# Editing a minibinder against a DUF1330 protein

The surface this binder covers, on a DUF1330 domain-containing protein from Chloroflexota, is mostly loops. It offers a tryptophan side chain, several aspartates, a few basic residues and backbone groups available for hydrogen bonding.

Target sequence: MQNSKENEMAVYSISSITVKNWDIYKEYMEKVPAIIEKHGGKYLVRGGDILSDDTSWGPQRIVILEFPNIEQMKAFRDSEEYKPVAALRHKAADSEGFVVMGHDQ

Starting minibinder, 88 residues: DLEELAREFARNLPDDERAQLLRVVRDPREAVRQAVAQVRAIRREGGADANEAVNHVAGNFTQPLRQELGLSSRVANILFRMIRRAAQ

Predicted starting complex, target first:
């Protein structure tokens, strides 16, 4: 059975992104922040310098988003407003990622 | 500068991929030198959009080189990151 406290914990979307077309990706980057903010999300990392890399895959760009809970993250992901913007990202880039629950302080 | 960064960034690469990267940085194309110069200019000017402008420049120079030189995705990503760092 699902625990209601789990639905109240912050969640983090962590993406490793390799951009193939930067002109299209720029359009995505201009449009998506307002939609993220509308659903309570915020950027913790947005393509900053990768200061060390001990990985086997060699990432290009890391994005980390924080949402207040899983419900707001799902609302963002599934929103009609996001669908055409998400299509820009998929056209412009290859990405892999996952969503994890935050640490209970 | 680029060669020293390449050795640092490539320390976990297989020998063939490390050789790919070192060949690019030991005799860099004019495009690579121009990319580093443009990144340096953007960082010197600064501003709220500087990081993504640097990403855009590094990406636009790296993507054609990946195809032209047959670089692995990993080597191309490392070159992208090196161009971002070389101007600092």
């Amino acid at each position: 059975m699902q625990n209601s406290k789990e639905n109240e914990m912050a969640v983090y979307s962590i993406s490793s992104i390799t951009v193939k077309n930067w002109d299209i990706y720029k359009e995505y980057m201009e449009k998506v922040p307002a939609i993220i903010e509308k659903h309570g999300g915020k950027y913790l990392v947005r393509g900053g310098d990768i200061l060390s890399d001990d990985t086997s895959w060699g990432p290009q760009r890391i994005v980390i988003l924080e949402f207040p809970n899983i419900e707001q993250m799902k609302a963002f992901r599934d929103s009609e407003e996001y669908k055409p913007v998400a299509a820009l990202r998929h056209k412009a880039a290859d990405s892999e990622g996952f969503v994890v629950m935050g640490h209970d302080q | 500068d680029l060669e020293e960064l390449a050795r640092e960034f490539a320390r976990n690469l297989p020998d063939d991929e490390r050789a790919q990267l070192l060949r690019v940085v030991r005799d860099p194309r004019e495009a690579v030198r121009q990319a580093v110069a443009q990144v340096r200019a953007i960082r010197r000017e600064g501003g709220a959009d500087a990081n993504e402008a640097v990403n855009h420049v590094a990406g636009n120079f790296t993507q054609p080189l990946r195809q032209e030189l047959g670089l692995s995705s990993r080597v191309a990503n490392i070159l992208f990151r090196m161009i971002r760092r070389a101007a600092q």

Every structure and outcome here is a computed view of the interface, not a laboratory measurement.

Binder helix 4 lies against target Trp22, while helix 5 follows the target loop from Asp49 to Gln60. Each variant edits the parent sequence, meaning the best binder design so far, and is compared with it.

## p.Asn55Leu

Swapping in p.Asn55Leu is predicted to weaken binding. Asn55, in helix 4, rests against target Trp22 and hydrogen-bonds to the target Gly47 backbone. Leucine's side chain cannot form that bond, a plausible cause, although the variant yields no reliable bound structure to inspect.

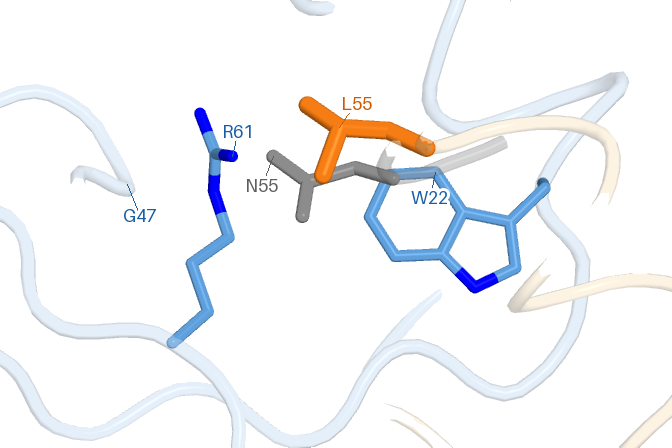
Binder edit p.Asn55Leu, with the old side chain gray, the new one orange, and target Trp22, Gly47 and Arg61 blue. The close-ups each come from a single predicted structure, whose polar contacts are dashed; the text goes by what most predictions agree on, which may be fewer bonds.

## p.Arg43Asn + p.Arg84Asn

Carrying p.Arg43Asn + p.Arg84Asn, the binder is expected to bind far worse. Both arginines, from helices 3 and 5, form salt bridges with target Asp49. The variant's placement is uncertain, but short, neutral asparagines presumably leave that charge unpaired.

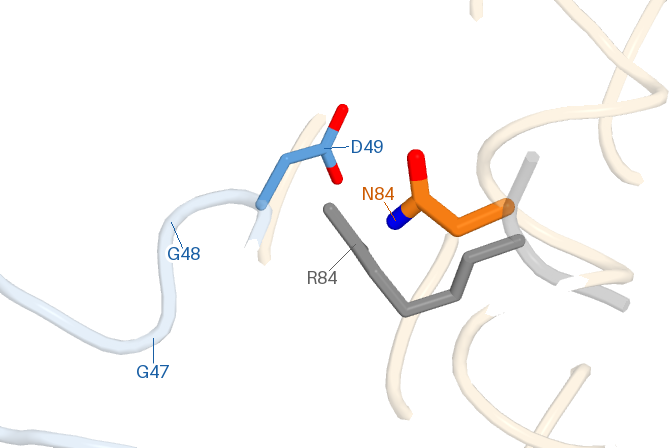
The p.Arg84Asn edit beside target Gly47, Gly48 and Asp49.

## p.Arg11Leu + p.Phe80Glu

For p.Arg11Leu + p.Phe80Glu, predicted binding deteriorates. In helix 1, Leu11 gives up arginine's salt bridge to target Asp54. In helix 5, Glu80 hydrogen-bonds to target Gln60 but loses phenylalanine's packing against target Trp22. Either loss could matter.

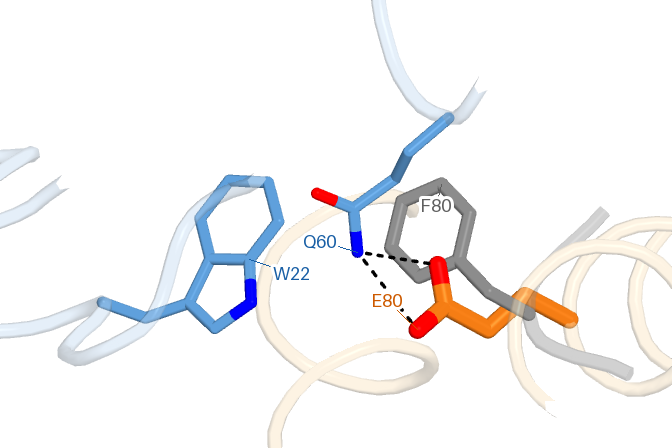
The p.Phe80Glu edit with target Trp22 and Gln60.

## p.Gly59Met

The p.Gly59Met edit seems to hurt modelled binding greatly. Gly59, in helix 4, only grazes target Trp22. Methionine adds a long, flexible side chain, but no dependable complex emerges, so contacts cannot explain the result.

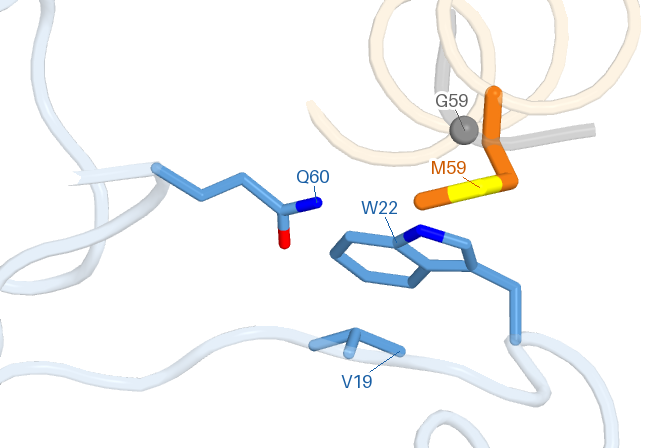
The p.Gly59Met edit near target Val19, Trp22 and Gln60.

## p.Asn77Trp + p.Arg85His

The p.Asn77Trp + p.Arg85His variant is severely impaired in predicted binding. In helix 5, Asn77 hydrogen-bonds to the target Gly58 backbone and nestles against target Pro59 and Gln60, whereas Arg85 has no consistent partner. Tryptophan may be too bulky here, though the binder cannot be placed reliably and neither edit is isolated.

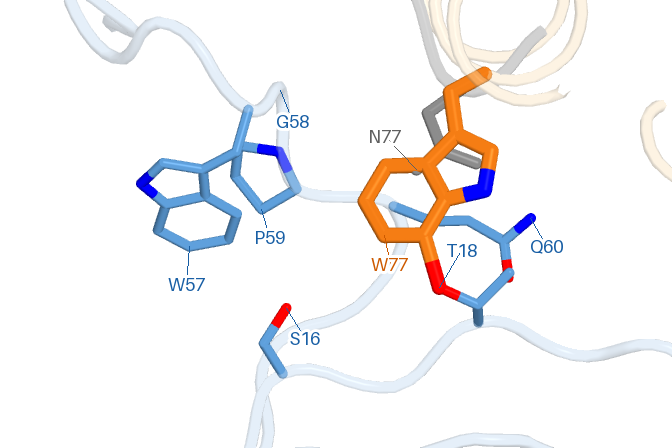
The p.Asn77Trp edit among target residues including Gly58, Pro59 and Gln60.

## p.Arg81Pro

With p.Arg81Pro, computed binding is far weaker than that of the parent sequence. Binder Arg81 lies against the target's Ile50, pairs with its Asp53 and hydrogen-bonds to its Pro59 backbone. Proline lacks that reach and charge and may distort helix 5, though no trustworthy complex is available to check.

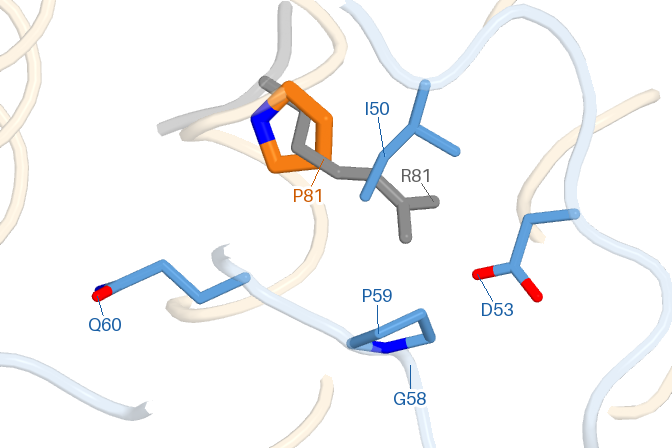
The p.Arg81Pro edit with target Ile50, Asp53 and Pro59.

## p.Asn60Lys + p.Arg84Lys

Swapping in p.Asn60Lys + p.Arg84Lys is predicted to make a stronger binder. Asn60, in helix 4, merely brushes target Trp22; the longer, positive lysine packs against it and forms a salt bridge with target Asp23, which loses its hydrogen bond to binder His56. Binder Lys84 preserves the bridge to target Asp49. The new charge pair may help, but the edits share the credit, and both enter the parent sequence.

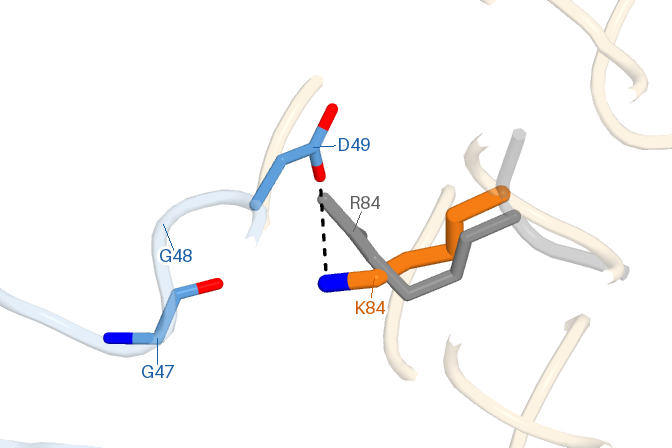
The p.Arg84Lys edit beside target Gly47, Gly48 and Asp49.

## p.His56Trp + p.Phe80Gln

Carrying p.His56Trp + p.Phe80Gln, the binder is expected to bind worse. Trp56, in helix 4, keeps histidine's packing against target Trp22 and Lys26 and adds a hydrogen bond to the Trp22 backbone. Binder Gln80, however, hardly reaches target Trp22 and Gln60. Losing phenylalanine's broad contact may outweigh the gain.

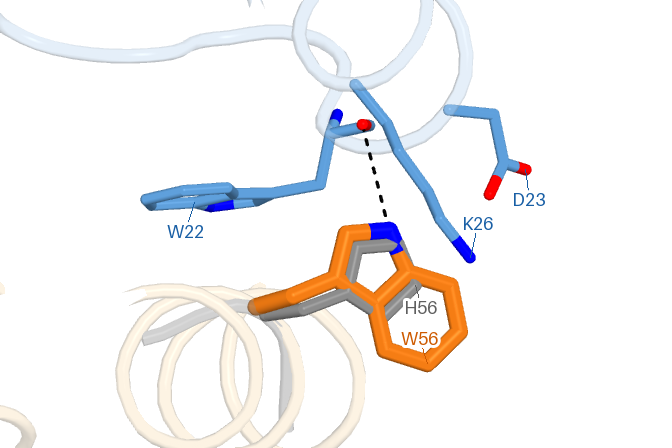
The p.His56Trp edit with target Trp22, Asp23 and Lys26.

## p.Asn51His + p.Arg66Asp

For p.Asn51His + p.Arg66Asp, predicted binding stays about the same. In helix 4, His51 maintains asparagine's hydrogen bond to the target Arg46 backbone, and Asp66 loses only a marginal contact with target Lys20. The parent sequence is retained.

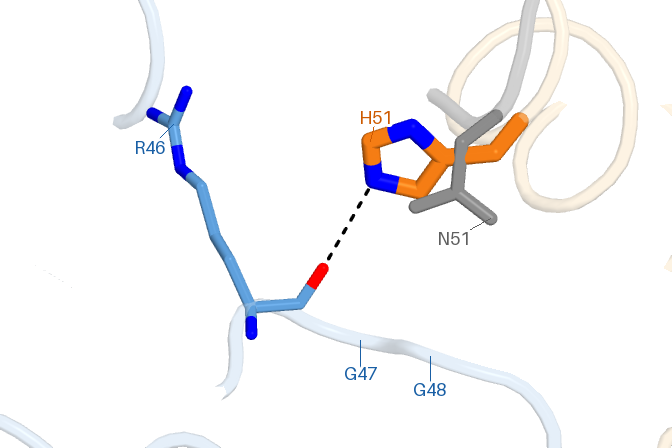
The p.Asn51His edit near target Arg46, Gly47 and Gly48.

## p.Gly59Phe + p.Ile78Thr

The p.Gly59Phe + p.Ile78Thr pair seems to help modelled binding. Where glycine made little contact, binder Phe59 spreads across target Val19, Lys20, Asn21 and Trp22, although binder Lys60 loses its packing and salt bridge. Thr78, in helix 5, drops a faint contact with target Gly58.

Given methionine's result at position 59, a flat ring may suit this patch better than bulk alone, though threonine could also contribute. Both edits join the parent sequence.

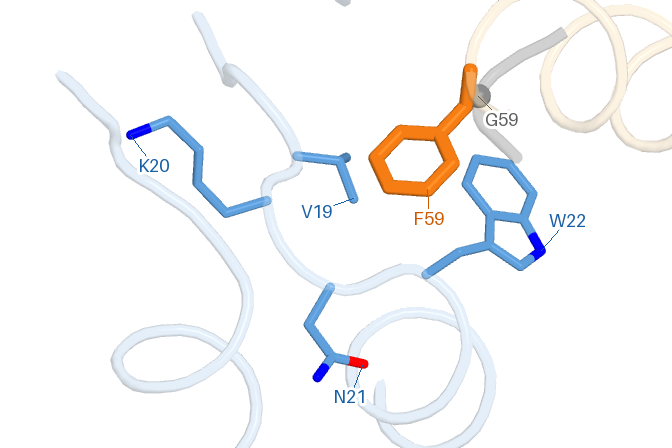
The p.Gly59Phe edit with target Val19, Lys20, Asn21 and Trp22.

## p.Asn55Ser

The p.Asn55Ser variant is impaired in predicted binding. Serine still contacts target Trp22 but loses the hydrogen bond to the target Gly47 backbone. Together with the leucine variant, this suggests the position needs both polarity and asparagine's reach.

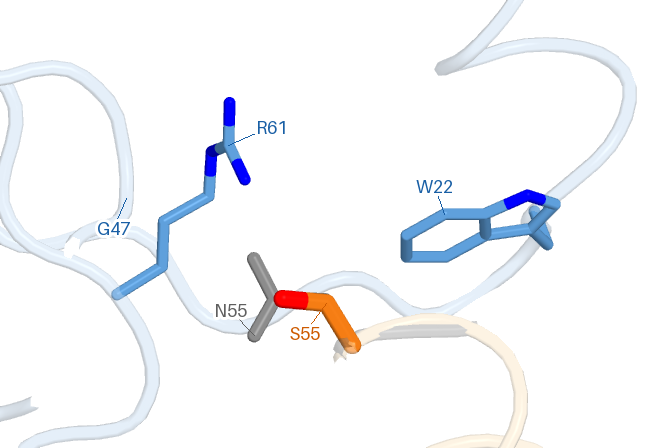
The p.Asn55Ser edit beside target Trp22, Gly47 and Arg61.

## p.Phe9Asn + p.His56Tyr

With p.Phe9Asn + p.His56Tyr, computed binding is weaker than that of the parent sequence. Asn9, in helix 1, loses phenylalanine's contact with target Asp53. Binder Tyr56 still leans on target Trp22 but lacks histidine's hydrogen bond to it. Either edit could be responsible.

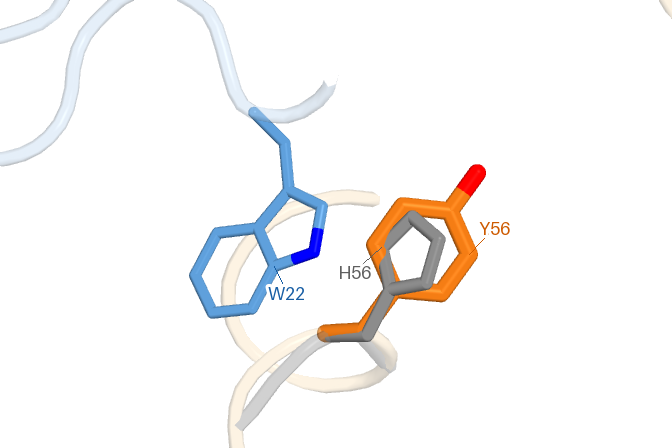
The p.His56Tyr edit next to target Trp22.

## p.Ser73Glu

Swapping in p.Ser73Glu is predicted to strengthen binding. Ser73, in helix 5, has no lasting target contact. The longer glutamate reaches target Thr18 and forms a salt bridge with target Lys20, apparently outweighing repulsion from nearby target Asp94. The edit joins the parent sequence.

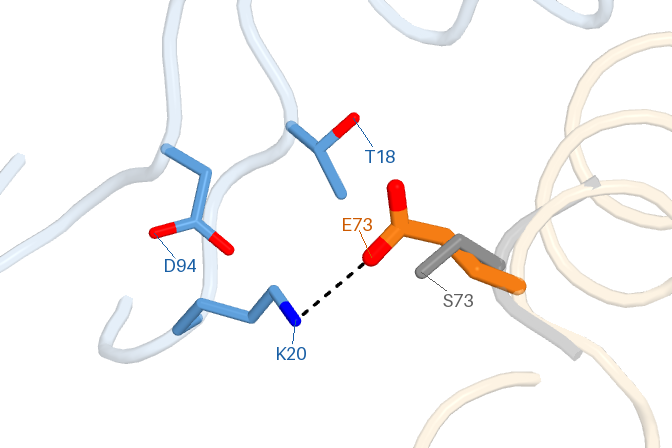
The p.Ser73Glu edit with target Thr18, Lys20 and Asp94.

## p.Asn55Ser + p.His56Tyr

Carrying p.Asn55Ser + p.His56Tyr, the binder is expected to bind far worse. Both positions still touch target Trp22, but position 55 loses its bond to target Gly47, and binder Glu52 comes off target Met29. A new hydrogen bond from binder Lys84 to the Gly47 backbone apparently cannot compensate.

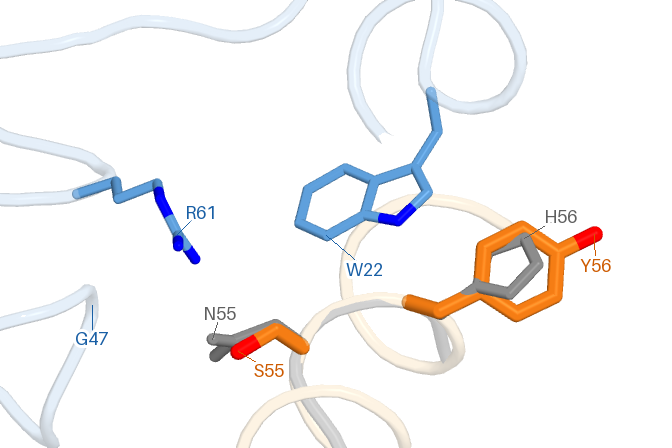
The p.Asn55Ser + p.His56Tyr edits near target Trp22, Gly47 and Arg61.

## p.Asn55Ser + p.Phe59Gly

For p.Asn55Ser + p.Phe59Gly, predicted binding deteriorates sharply. The bond to target Gly47 disappears along with the ring's packing across target Val19, Lys20 and Trp22. Binder Lys60 regains its contacts with target Trp22 and Asp23, seemingly a poor substitute.

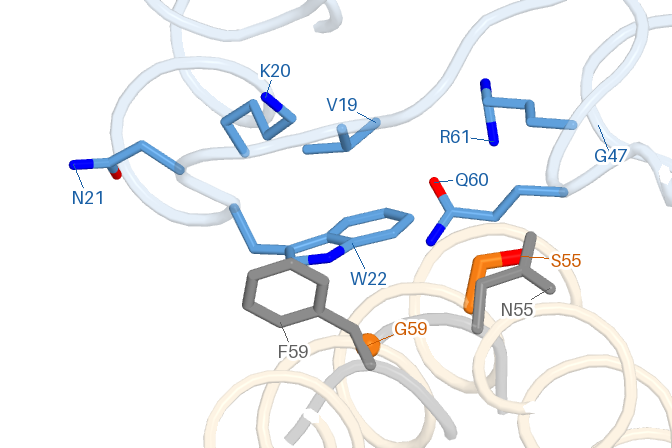
The p.Asn55Ser + p.Phe59Gly edits with target Val19, Lys20, Trp22 and Gly47.

## p.Asn55Ser + p.Val57Ser

The p.Asn55Ser + p.Val57Ser pair seems to hurt modelled binding badly. Binder positions 51 and 55 lose their hydrogen bonds to the target backbone at Arg46 and Gly47, respectively. Neither valine nor serine at binder position 57 steadily engages the target, so any effect there is probably indirect, perhaps through helix 4's stability.

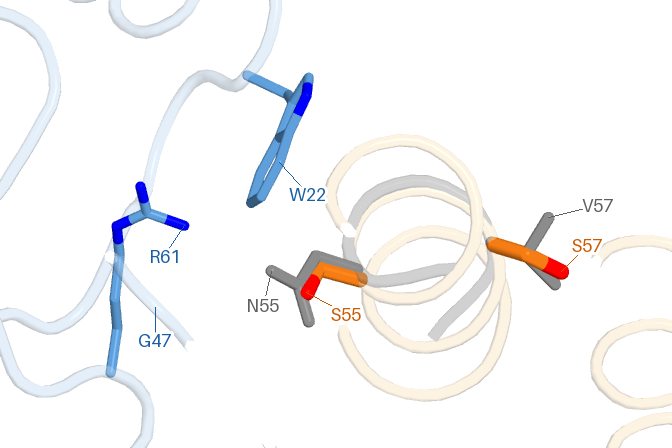
The p.Asn55Ser + p.Val57Ser edits with target Trp22, Gly47 and Arg61.

## p.Glu52Asp + p.Asn55Ser

The p.Glu52Asp + p.Asn55Ser variant is heavily impaired in predicted binding. Glu52, in helix 4, lies against target Met29 and pairs with target Arg61. Aspartate keeps the charge but, one carbon shorter, scarcely reaches either, while serine again misses target Gly47.

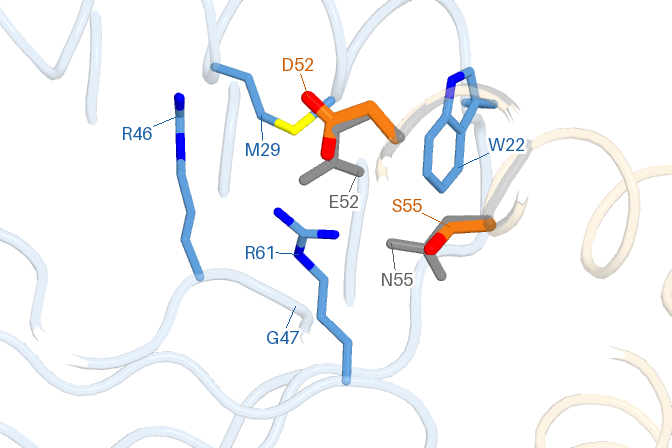
The p.Glu52Asp + p.Asn55Ser edits near target Trp22, Met29, Gly47 and Arg61.

## p.Phe59Val + p.Arg81Val

With p.Phe59Val + p.Arg81Val, computed binding is weaker than that of the parent sequence. Binder Val59 only skims the patch that phenylalanine covers. Binder Val81 retains contact with target Ile50 but loses packing and hydrogen bonding at target Pro59. Valine may be too short at both sites.

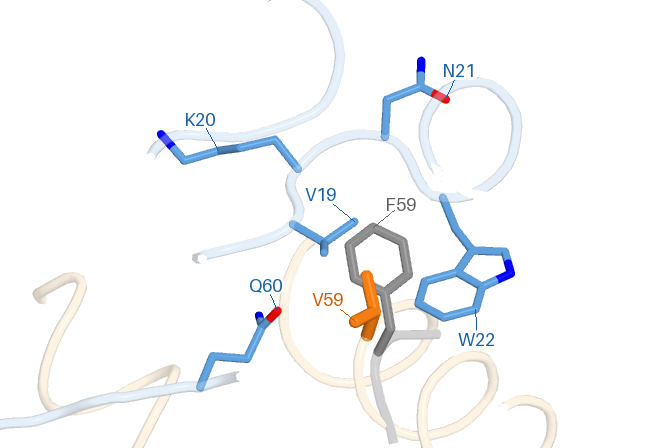
The p.Phe59Val edit beside target Val19, Lys20, Trp22 and Gln60.

## The resulting design

The best design carries p.Gly59Phe + p.Asn60Lys + p.Ser73Glu + p.Ile78Thr + p.Arg84Lys. It is predicted to bind far better than the starting design, with a confidently modelled interface.

Final sequence: DLEELAREFARNLPDDERAQLLRVVRDPREAVRQAVAQVRAIRREGGADANEAVNHVAFKFTQPLRQELGLSERVANTLFRMIKRAAQ

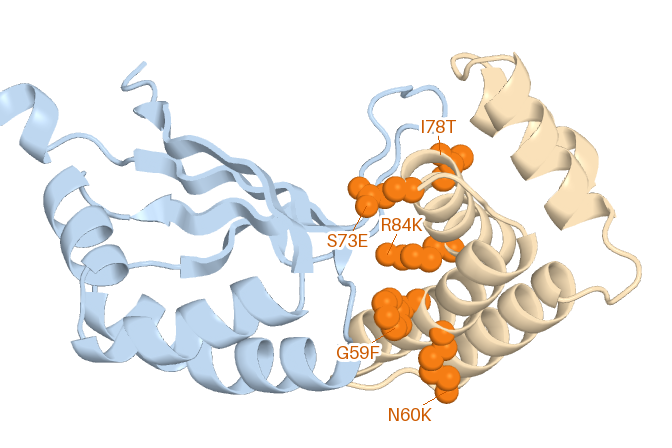
The whole final complex, with the target pale blue, the binder pale orange and side chains that differ from the start as orange spheres.

## What this target wants from a binder

On binder helix 4, the predictions favor packing around target Trp22 combined with polar side chains of the right length. The clearest case is binder Asn55, whose amide reaches the target Gly47 backbone. Paired edits also support an aromatic ring at binder position 59, histidine at 56 and glutamate at 52.

On helix 5, they favor glutamate at 73, facing target Lys20. Less directly, they support a compact hydrogen-bonding residue at 77, phenylalanine at 80 and arginine at 81, with positive charges at 84 and at 43 in helix 3 to meet target Asp49.

The predictions argue against proline at 81, methionine at 59, leucine or serine at 55, and neutralizing both partners of target Asp49. Even edits that preserve charge or polarity deserve caution when they shorten a side chain that must reach the target.